The target is pantoate–beta-alanine ligase from Roseomonas gilardii, an enzyme of pantothenate biosynthesis, and the sequence used may cover only one of its domains. The site comprises helical residues and adjoining loops.

Target sequence: MRMQEGFVVLSSAVGSAAKAGEIARALVSARQAALGGERDAEVLRRLIRDRVGQEPRLQLDYASIADAATMEELRTITPEALALVAARLGRTRLLDNMRLMAPG

The binder is an antibody Fv, numbered sequentially along each chain. All complexes described here are models, and every binding outcome is a prediction drawn from them rather than a measurement.

Starting design: VH: EVQLQQSGAELVKPGASVKLSCTASGFTLTNASMHWVKQRPEQGLEWIGRILPRFDHIKYDPKFQGKATITADTSSNSAYLQLSSLTSEDTAVYYCSRIQNGVSLDYWGQGTLVTVSA VL: DIQMTQSPSSLSASLGGKVTITCKASQDISDDLAWYQHKPGKGPRLLIHYASNLQPGIPSRFSGSGSGRDYSFSISNLEPEDIATYYCLQNFKLVTFGGGTKLEIK

Here is the predicted structure of the unmutated complex.
């Protein structure tokens, strides 16, 4: 589980922690594609949606690829692109985000 | 050490198909994207397309839609380029290359010469 | 579709001299531009990544600069081994090579 500003996903039982891991893995998938040269934001959003969708108990609220400074949705990513995911496990909302191209 | 080993030269007839291979060592295909590039005699480099093997996600330059088919086999750590309905315009050297860790096409195969002759 | 206009198409210079090659993109490519050296019989060699980042093992006499749509590549203190064709490449949208610059040394 990545530690993120404003992250509240661990407020519930062990089951919620396991599903938070699925969201983090979806973000890692998008980052792996971006580091492999993918610049098309819609491809990256689809990779996130597909990975989260492999878990039927998660309800995806959004998958966004945005400029980290303006928070506007991107069509083509830049080095400052940020991926964001929100999903629900029942009444629990799970959130995470990840820089797609920034070092380390 | 990172290496990309390509299959040997091909001499083929017009209308046939050919499948070229590119085997990686020193890295795992699932951590990279694999690209194919064409160079006709005395001409520049043309990008054909790429595959993200982890996701089986493929993109082509529009000029190669229907001509080229890119695939990968993660179990053999190999990428493939199939060229169909060969013509003299397909006579070229074909290179494979990778993108990994945000670094542009940093390692290249040695190239495979395809000659299409009646 | 991004077009890369590389200039000049050929170039002749003296040993120890300096040359500059340019690439102009048809739109802003956010520094997602690389420079390659290509010699007959070998695969291309990556020299510079993200407009200005020199690859490990590449001599510092190679340099790159630019932003937006306009990019430059220079070789100083030219050596005989620099005889090659040079290409720019953008990966901001798909991948496009420039037309290449043949370098001769006289």
């Amino acid at each position: 589980m990545r530690m993120q500003e404003g992250f509240v996903v661990l407020s519930s039982a062990v089951g919620s922690a396991a599903k938070a891991g699925e969201i983090a893995r979806a973000l890692v998938s998008a980052r792996q594609a971006a580091l492999g040269g993918e610049r098309d934001a819609e491809v990256l959003r689809r990779l996130i949606r597909d990975r989260v969708g492999q878990e039927p108990r998660l309800q995806l609220d959004y998958a966004s690829i945005a400029d980290a400074a303006t928070m506007e949705e991107l069509r083509t990513i830049t080095p400052e692109a940020l991926a964001l995911v929100a999903a629900r496990l029942g009444r629990t909302r799970l959130l995470d985000n990840m820089r797609l191209m920034a070092p380390g | 050490e990172v290496q990309l080993q390509q299959s040997g030269a091909e001499l083929v007839k017009p209308g046939a198909s050919v499948k070229l291979s590119c085997t990686a060592s020193g890295f795992t295909l699932t951590n990279a994207s694999m690209h194919w590039v064409k160079q006709r005699p005395e001409q520049g480099l043309e990008w054909i397309g790429r595959i993200l093997p982890r996701f089986d996600h493929i993109k082509y330059d529009p000029k190669f839609q229907g001509k080229a088919t890119i695939t990968a086999d993660t179990s053999s750590n190999s990428a493939y380029l199939q060229l169909s309905s060969l013509t003299s315009e397909d006579t070229a050297v074909y290179y494979c290359s990778r993108i990994q860790n945000g670094v542009s096409l940093d390692y290249w195969g040695q190239g495979t010469l395809v000659t299409v002759s009646a | 579709d991004i077009q890369m206009t590389q200039s000049p198409s050929s170039l002749s210079a003296s040993l120890g001299g300096k040359v500059t090659i340019t690439c102009k993109a048809s739109q802003d490519i956010s520094d997602d531009l690389a420079w390659y050296q290509h010699k007959p019989g070998k695969g291309p060699r990556l020299l510079i990544h993200y407009a200005s980042n020199l690859q490990p093992g590449i001599p510092s006499r190679f340099s790159g600069s630019g932003s937006g749509r306009d990019y430059s590549f220079s070789i100083s203190n030219l050596e005989p081994e620099d005889i090659a064709t040079y290409y720019c490449l953008q990966n901001f949208k798909l991948v496009t090579f420039g037309g290449g610059t043949k370098l001769e040394i006289k």

At the outset, heavy-chain CDR-H2 lies against the target's helical residues S29, Q32, A33, V43 and L47. The target stretch from L35 to D40 meets the binder's three heavy-chain CDRs and light-chain CDR-L1 and CDR-L3. The light chain also reaches target T76 and P79.

## Heavy-chain F55V

This variant outperforms the starting design in silico and becomes the running best. In CDR-H2, F55 rests against target S29, A33 and L47, whereas valine retains only L47. A compact nonpolar group may fit beside this leucine more comfortably than a ring, although the lost contacts do not themselves explain the gain.

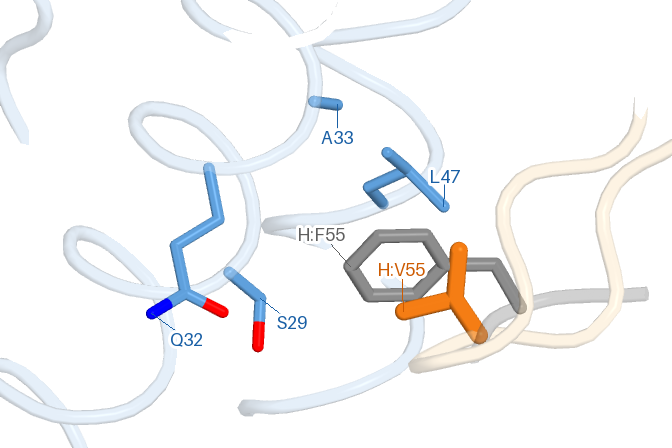
Heavy-chain F55V beside target S29, Q32, A33 and L47, with the old side chain gray, the new one orange and the target blue. Each close-up shows one of several predicted models, with close polar atoms joined by dashes; a bond that most other predictions lack is treated as absent in the text.

## Heavy-chain L52F+G102D

The pair is computed to be strongly unfavorable and is discarded. In the running best, L52 of CDR-H2 lies against target A33, and G102 of CDR-H3 forms a main-chain hydrogen bond with target L35. The variant cannot be placed reliably. Phenylalanine may crowd the helix, or aspartate may force a charged side chain into a close backbone approach, but the effects cannot be separated.

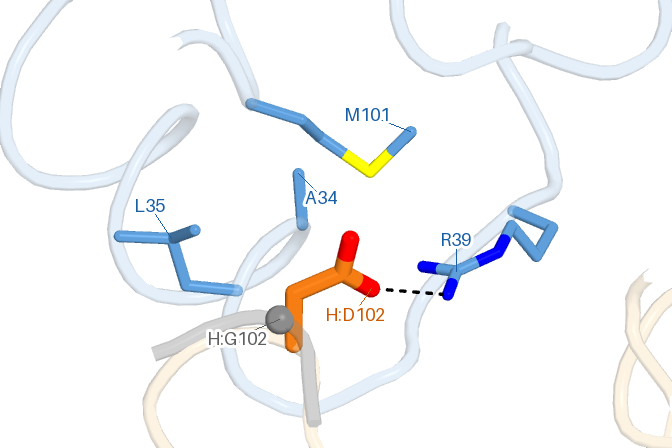
Heavy-chain G102D near target A34, L35, R39 and M101.

## Heavy-chain S33Y

Tyrosine here underperforms badly in silico, so serine stays. This CDR-H1 serine sits against target G36 and hydrogen-bonds to its backbone, and without it no dependable binding mode emerges. Glycine permits a very close approach, which probably leaves no room for an aromatic ring.

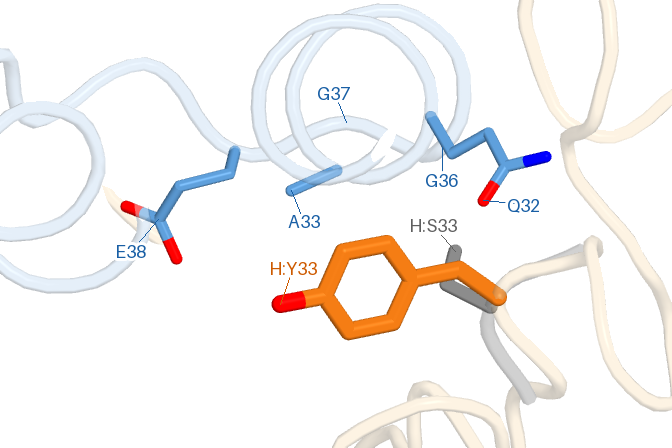
Heavy-chain S33Y with target Q32, A33, G36, G37 and E38.

## Heavy-chain V55T

The computed effect is highly unfavorable, and valine is retained. The contact with target L47 gives way to an uncertain complex. Threonine has nearly the shape of valine but replaces a methyl with a hydroxyl, suggesting that polarity is poorly tolerated against this leucine.

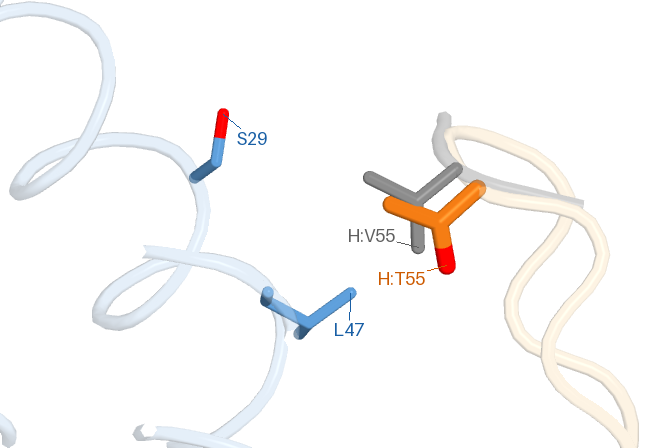
Heavy-chain V55T next to target S29 and L47.

## Heavy-chain V103I with light-chain D32S+Y50W

Together these mutations outperform the running best in silico, and all are carried forward. In light-chain CDR-L2, Y50 hydrogen-bonds to target R39 and lies against P79. Tryptophan gives up that bond but spreads over R39, P79 and M101, surfaces well suited to a broad ring.

In CDR-L1, serine loses the salt bridge that D32 makes with target R39, and light-chain N91 loses its hydrogen bond to the target G37 backbone. Heavy-chain position 103, in CDR-H3, makes no persistent target contact with either side chain. The tryptophan's packing is a plausible source of the gain, but it is not isolated.

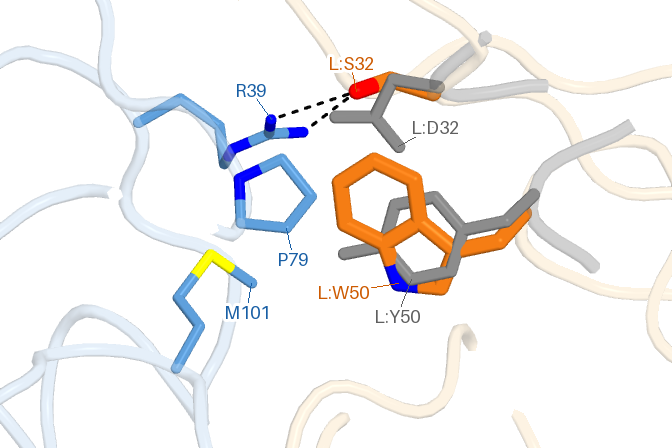
Light-chain Y50W and D32S around target R39, P79 and M101.

## Light-chain S32D+F92S

This combination is computed to be favorable and becomes the running best. The restored aspartate again forms a salt bridge with target R39, and light-chain N91 regains its bond to the target G37 backbone. In CDR-L3, F92 lies against target T76, while serine only grazes T76 and R39. The recovered polar contacts may outweigh the lost packing, although the serine's own contribution is unknown.

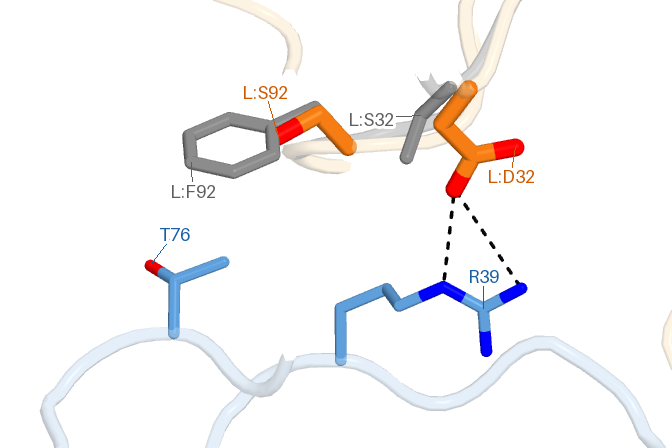
Light-chain F92S and S32D near target R39 and T76.

## Heavy-chain S33P+I99L with light-chain W50Y

In silico, this variant falls far below the running best and is set aside. No reliable complex remains to compare with heavy-chain S33 on target G36, heavy-chain I99 on G36 and G37, or light-chain W50 on P79. Proline lacks serine's hydrogen-bond donors, and leucine shifts the branch point of a CDR-H3 side chain pressed against the glycines. Either could disturb the fit. Light-chain Y50 is compatible with earlier complexes, making it a less likely sole cause.

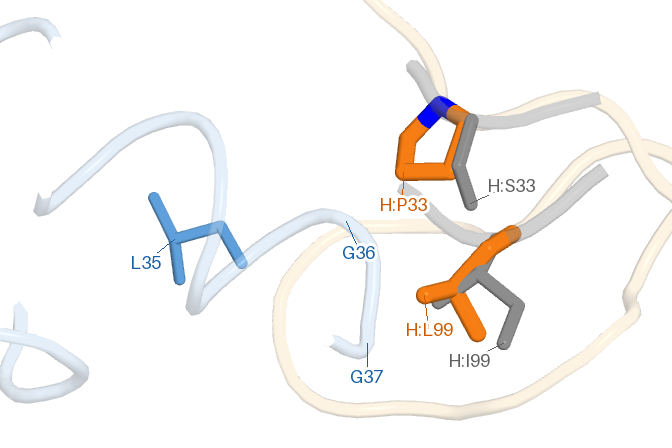
Heavy-chain I99L and S33P, laid onto the earlier design's pose, with target L35, G36 and G37.

## Heavy-chain V55N with light-chain S92D

The prediction is sharply unfavorable, and neither mutation is kept. Heavy-chain V55 contacts target L47 and light-chain S92 brushes R39 and T76, but the variant's placement is unresolved. A polar amide beside the leucine would echo the threonine result, though the added light-chain charge may also contribute.

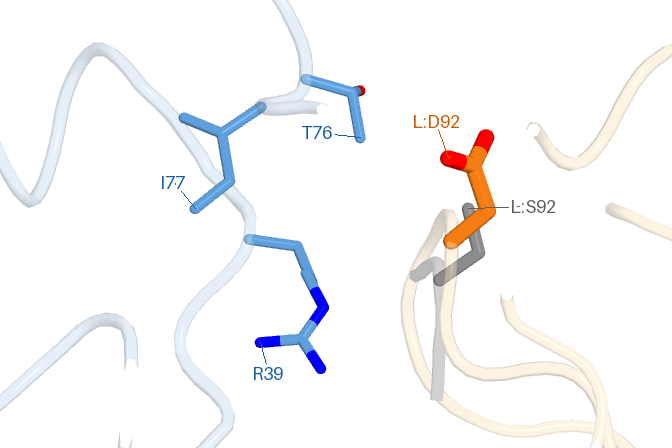
Light-chain S92D near target R39, T76 and I77.

## Heavy-chain V55I

Isoleucine underperforms valine by a wide margin in silico and is rejected. Both are nonpolar and both rest on target L47, so the contacts do not account for the difference. Exact shape may matter, but a simple size limit is unlikely, since the larger phenylalanine is accommodated in the starting design.

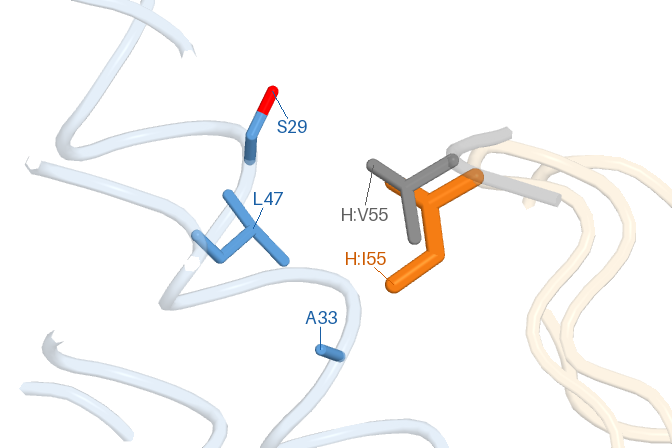
Heavy-chain V55I among target S29, A33 and L47.

## Heavy-chain V55F+Q100N

This pair is computed to be unfavorable, leaving the running best unchanged. Phenylalanine extends the contact from target L47 to S29, Q32 and A33. Heavy-chain R54 gains a hydrogen bond to target Q32, and light-chain W50 reaches target T78. However, heavy-chain L52 and H57 lose their packing on target A33 and V43, respectively, so the ring may win contacts at its neighbors' expense. This agrees with the earlier preference for valine, although the CDR-H3 mutation cannot be excluded. Either amide at position 100 only skims target L35.

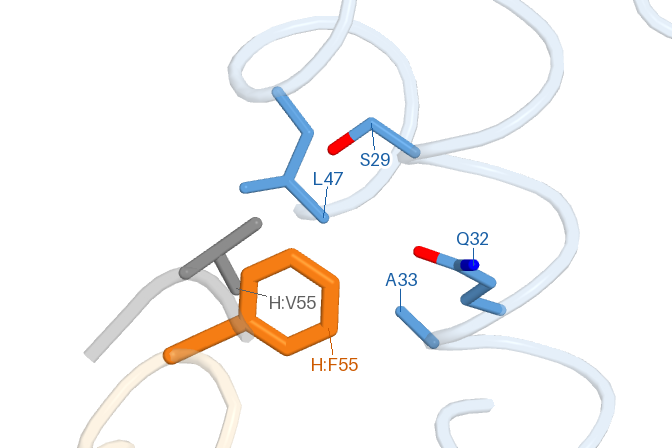
Heavy-chain V55F with target S29, Q32, A33 and L47.

## Heavy-chain N31R+R50H+H57F

The variant underperforms severely in silico and is not adopted. In CDR-H2, R50 forms a salt bridge with target E38, whereas the shorter, mostly neutral histidine only grazes E38 and G36. Phenylalanine at position 57 preserves the packing on target V43, and position 31 in CDR-H1 remains marginal to target Q32. The lost charge pair is the likeliest explanation, though it is not tested alone.

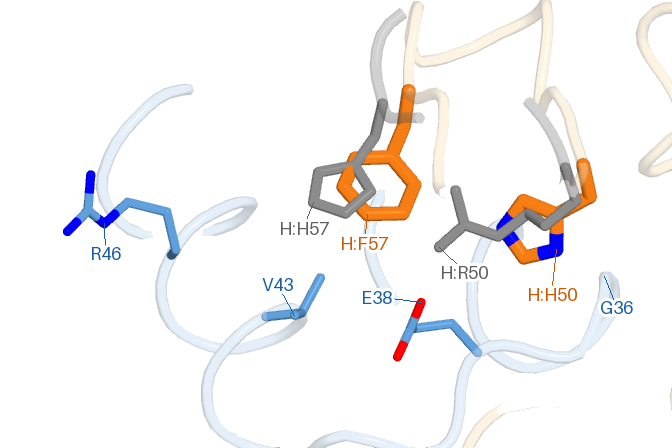
Heavy-chain H57F and R50H near target G36, E38, V43 and R46.

## Light-chain D32R

Reversing this charge is computed to be very unfavorable, and aspartate remains. Its salt bridge with target R39 is replaced by a complex too uncertain to interpret. Since neutral serine appears here in an improved variant, the penalty probably reflects repulsion or crowding between the arginines in addition to the missing bridge.

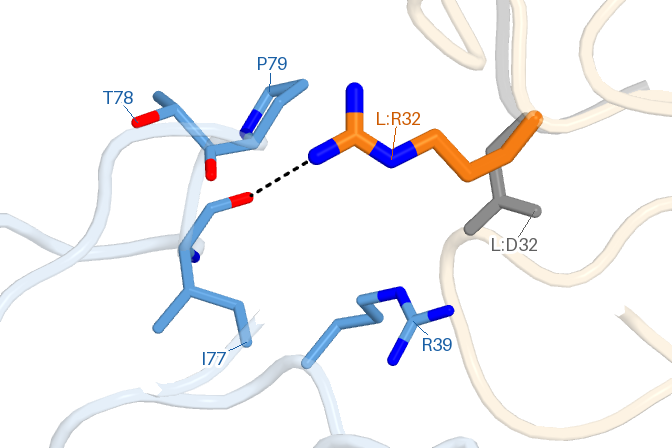
Light-chain D32R with target R39, I77, T78 and P79.

## Heavy-chain R54E

Glutamate underperforms the running best in silico and is dropped. The long CDR-H2 arginine lies along target Q32, which glutamate scarcely reaches. Reduced packing may explain the result, although the reversed charge could matter too.

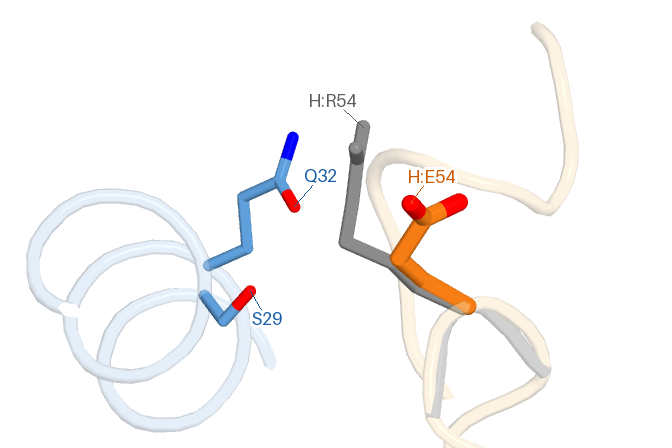
Heavy-chain R54E beside target S29 and Q32.

## Heavy-chain N31Y+K59Y

These tyrosines are computed to be markedly unfavorable and are not retained. N31 has only a glancing contact with target Q32, but K59 in CDR-H2 forms a salt bridge with target E38. The variant has no trustworthy binding mode. Removing a positive charge from this acidic loop is a plausible cause, though bulk at position 31 may also interfere.

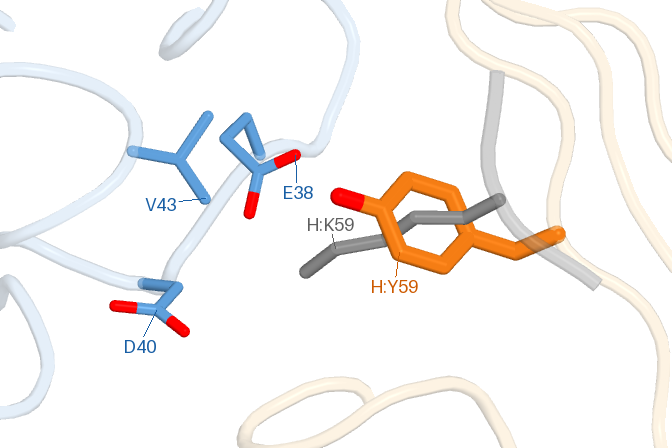
Heavy-chain K59Y near target E38, D40 and V43.

## Heavy-chain S104L

Leucine outperforms serine in silico and joins the running best. The CDR-H3 serine has no lasting target contact, and leucine only brushes target R39. So marginal a contact hardly explains the gain, which might instead come from support of the binder's own loop.

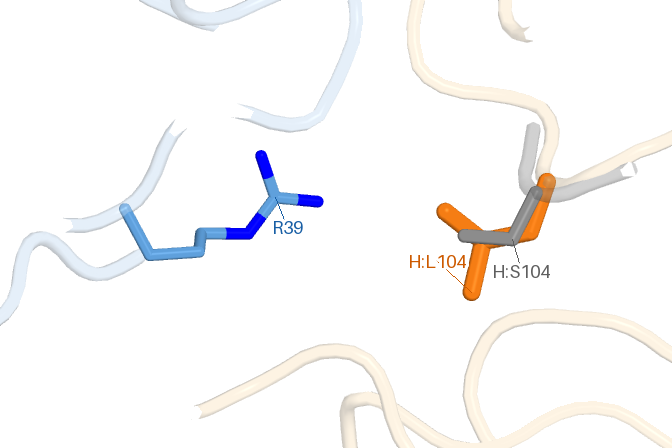
Heavy-chain S104L near target R39.

## The final design

The best design overall carries heavy-chain F55V+V103I+S104L and light-chain Y50W+F92S. It is predicted to far outperform the starting design, and its interface is modeled with confidence.

Final design: VH: EVQLQQSGAELVKPGASVKLSCTASGFTLTNASMHWVKQRPEQGLEWIGRILPRVDHIKYDPKFQGKATITADTSSNSAYLQLSSLTSEDTAVYYCSRIQNGILLDYWGQGTLVTVSA VL: DIQMTQSPSSLSASLGGKVTITCKASQDISDDLAWYQHKPGKGPRLLIHWASNLQPGIPSRFSGSGSGRDYSFSISNLEPEDIATYYCLQNSKLVTFGGGTKLEIK

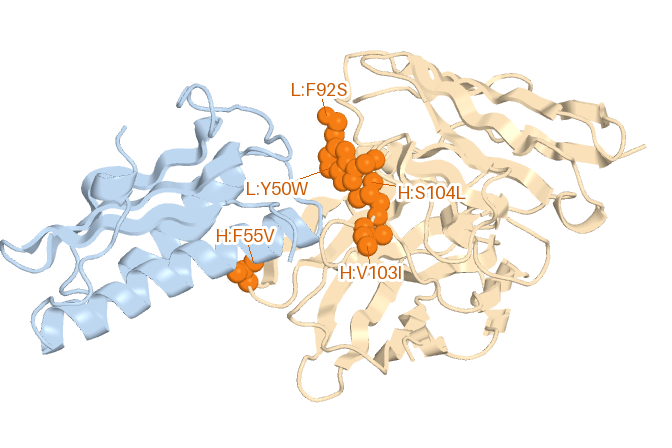
The final complex, with the target pale blue, the binder pale orange and side chains that differ from the start shown as orange spheres.

## What the target asks of a binder

The predictions favor a close fit around target L35, G36 and G37. Small, hydrogen-bonding heavy-chain S33 and nonpolar heavy-chain I99 meet the glycines. The main chain of heavy-chain N101 and G102 bonds to L35, and light-chain N91 bonds to the G37 backbone. The adjacent charges are best met by their opposites, with heavy-chain R50 and K59 at target E38 and light-chain D32 at target R39.

On the helices, the models prefer heavy-chain valine at position 55 against target L47 and arginine at 54 along Q32, while L52 and H57 cover A33 and V43. The best design also has a broad aromatic, light-chain W50, on target P79 and a leucine at heavy-chain 104, at the edge of the interface.

The predictions argue against bulk at heavy-chain 33, polar residues or isoleucine at heavy-chain 55, glutamate at heavy-chain 54 and a positive charge at light-chain 32. Less directly, they discourage removing the basic partners of target E38 or adding a side chain at heavy-chain G102.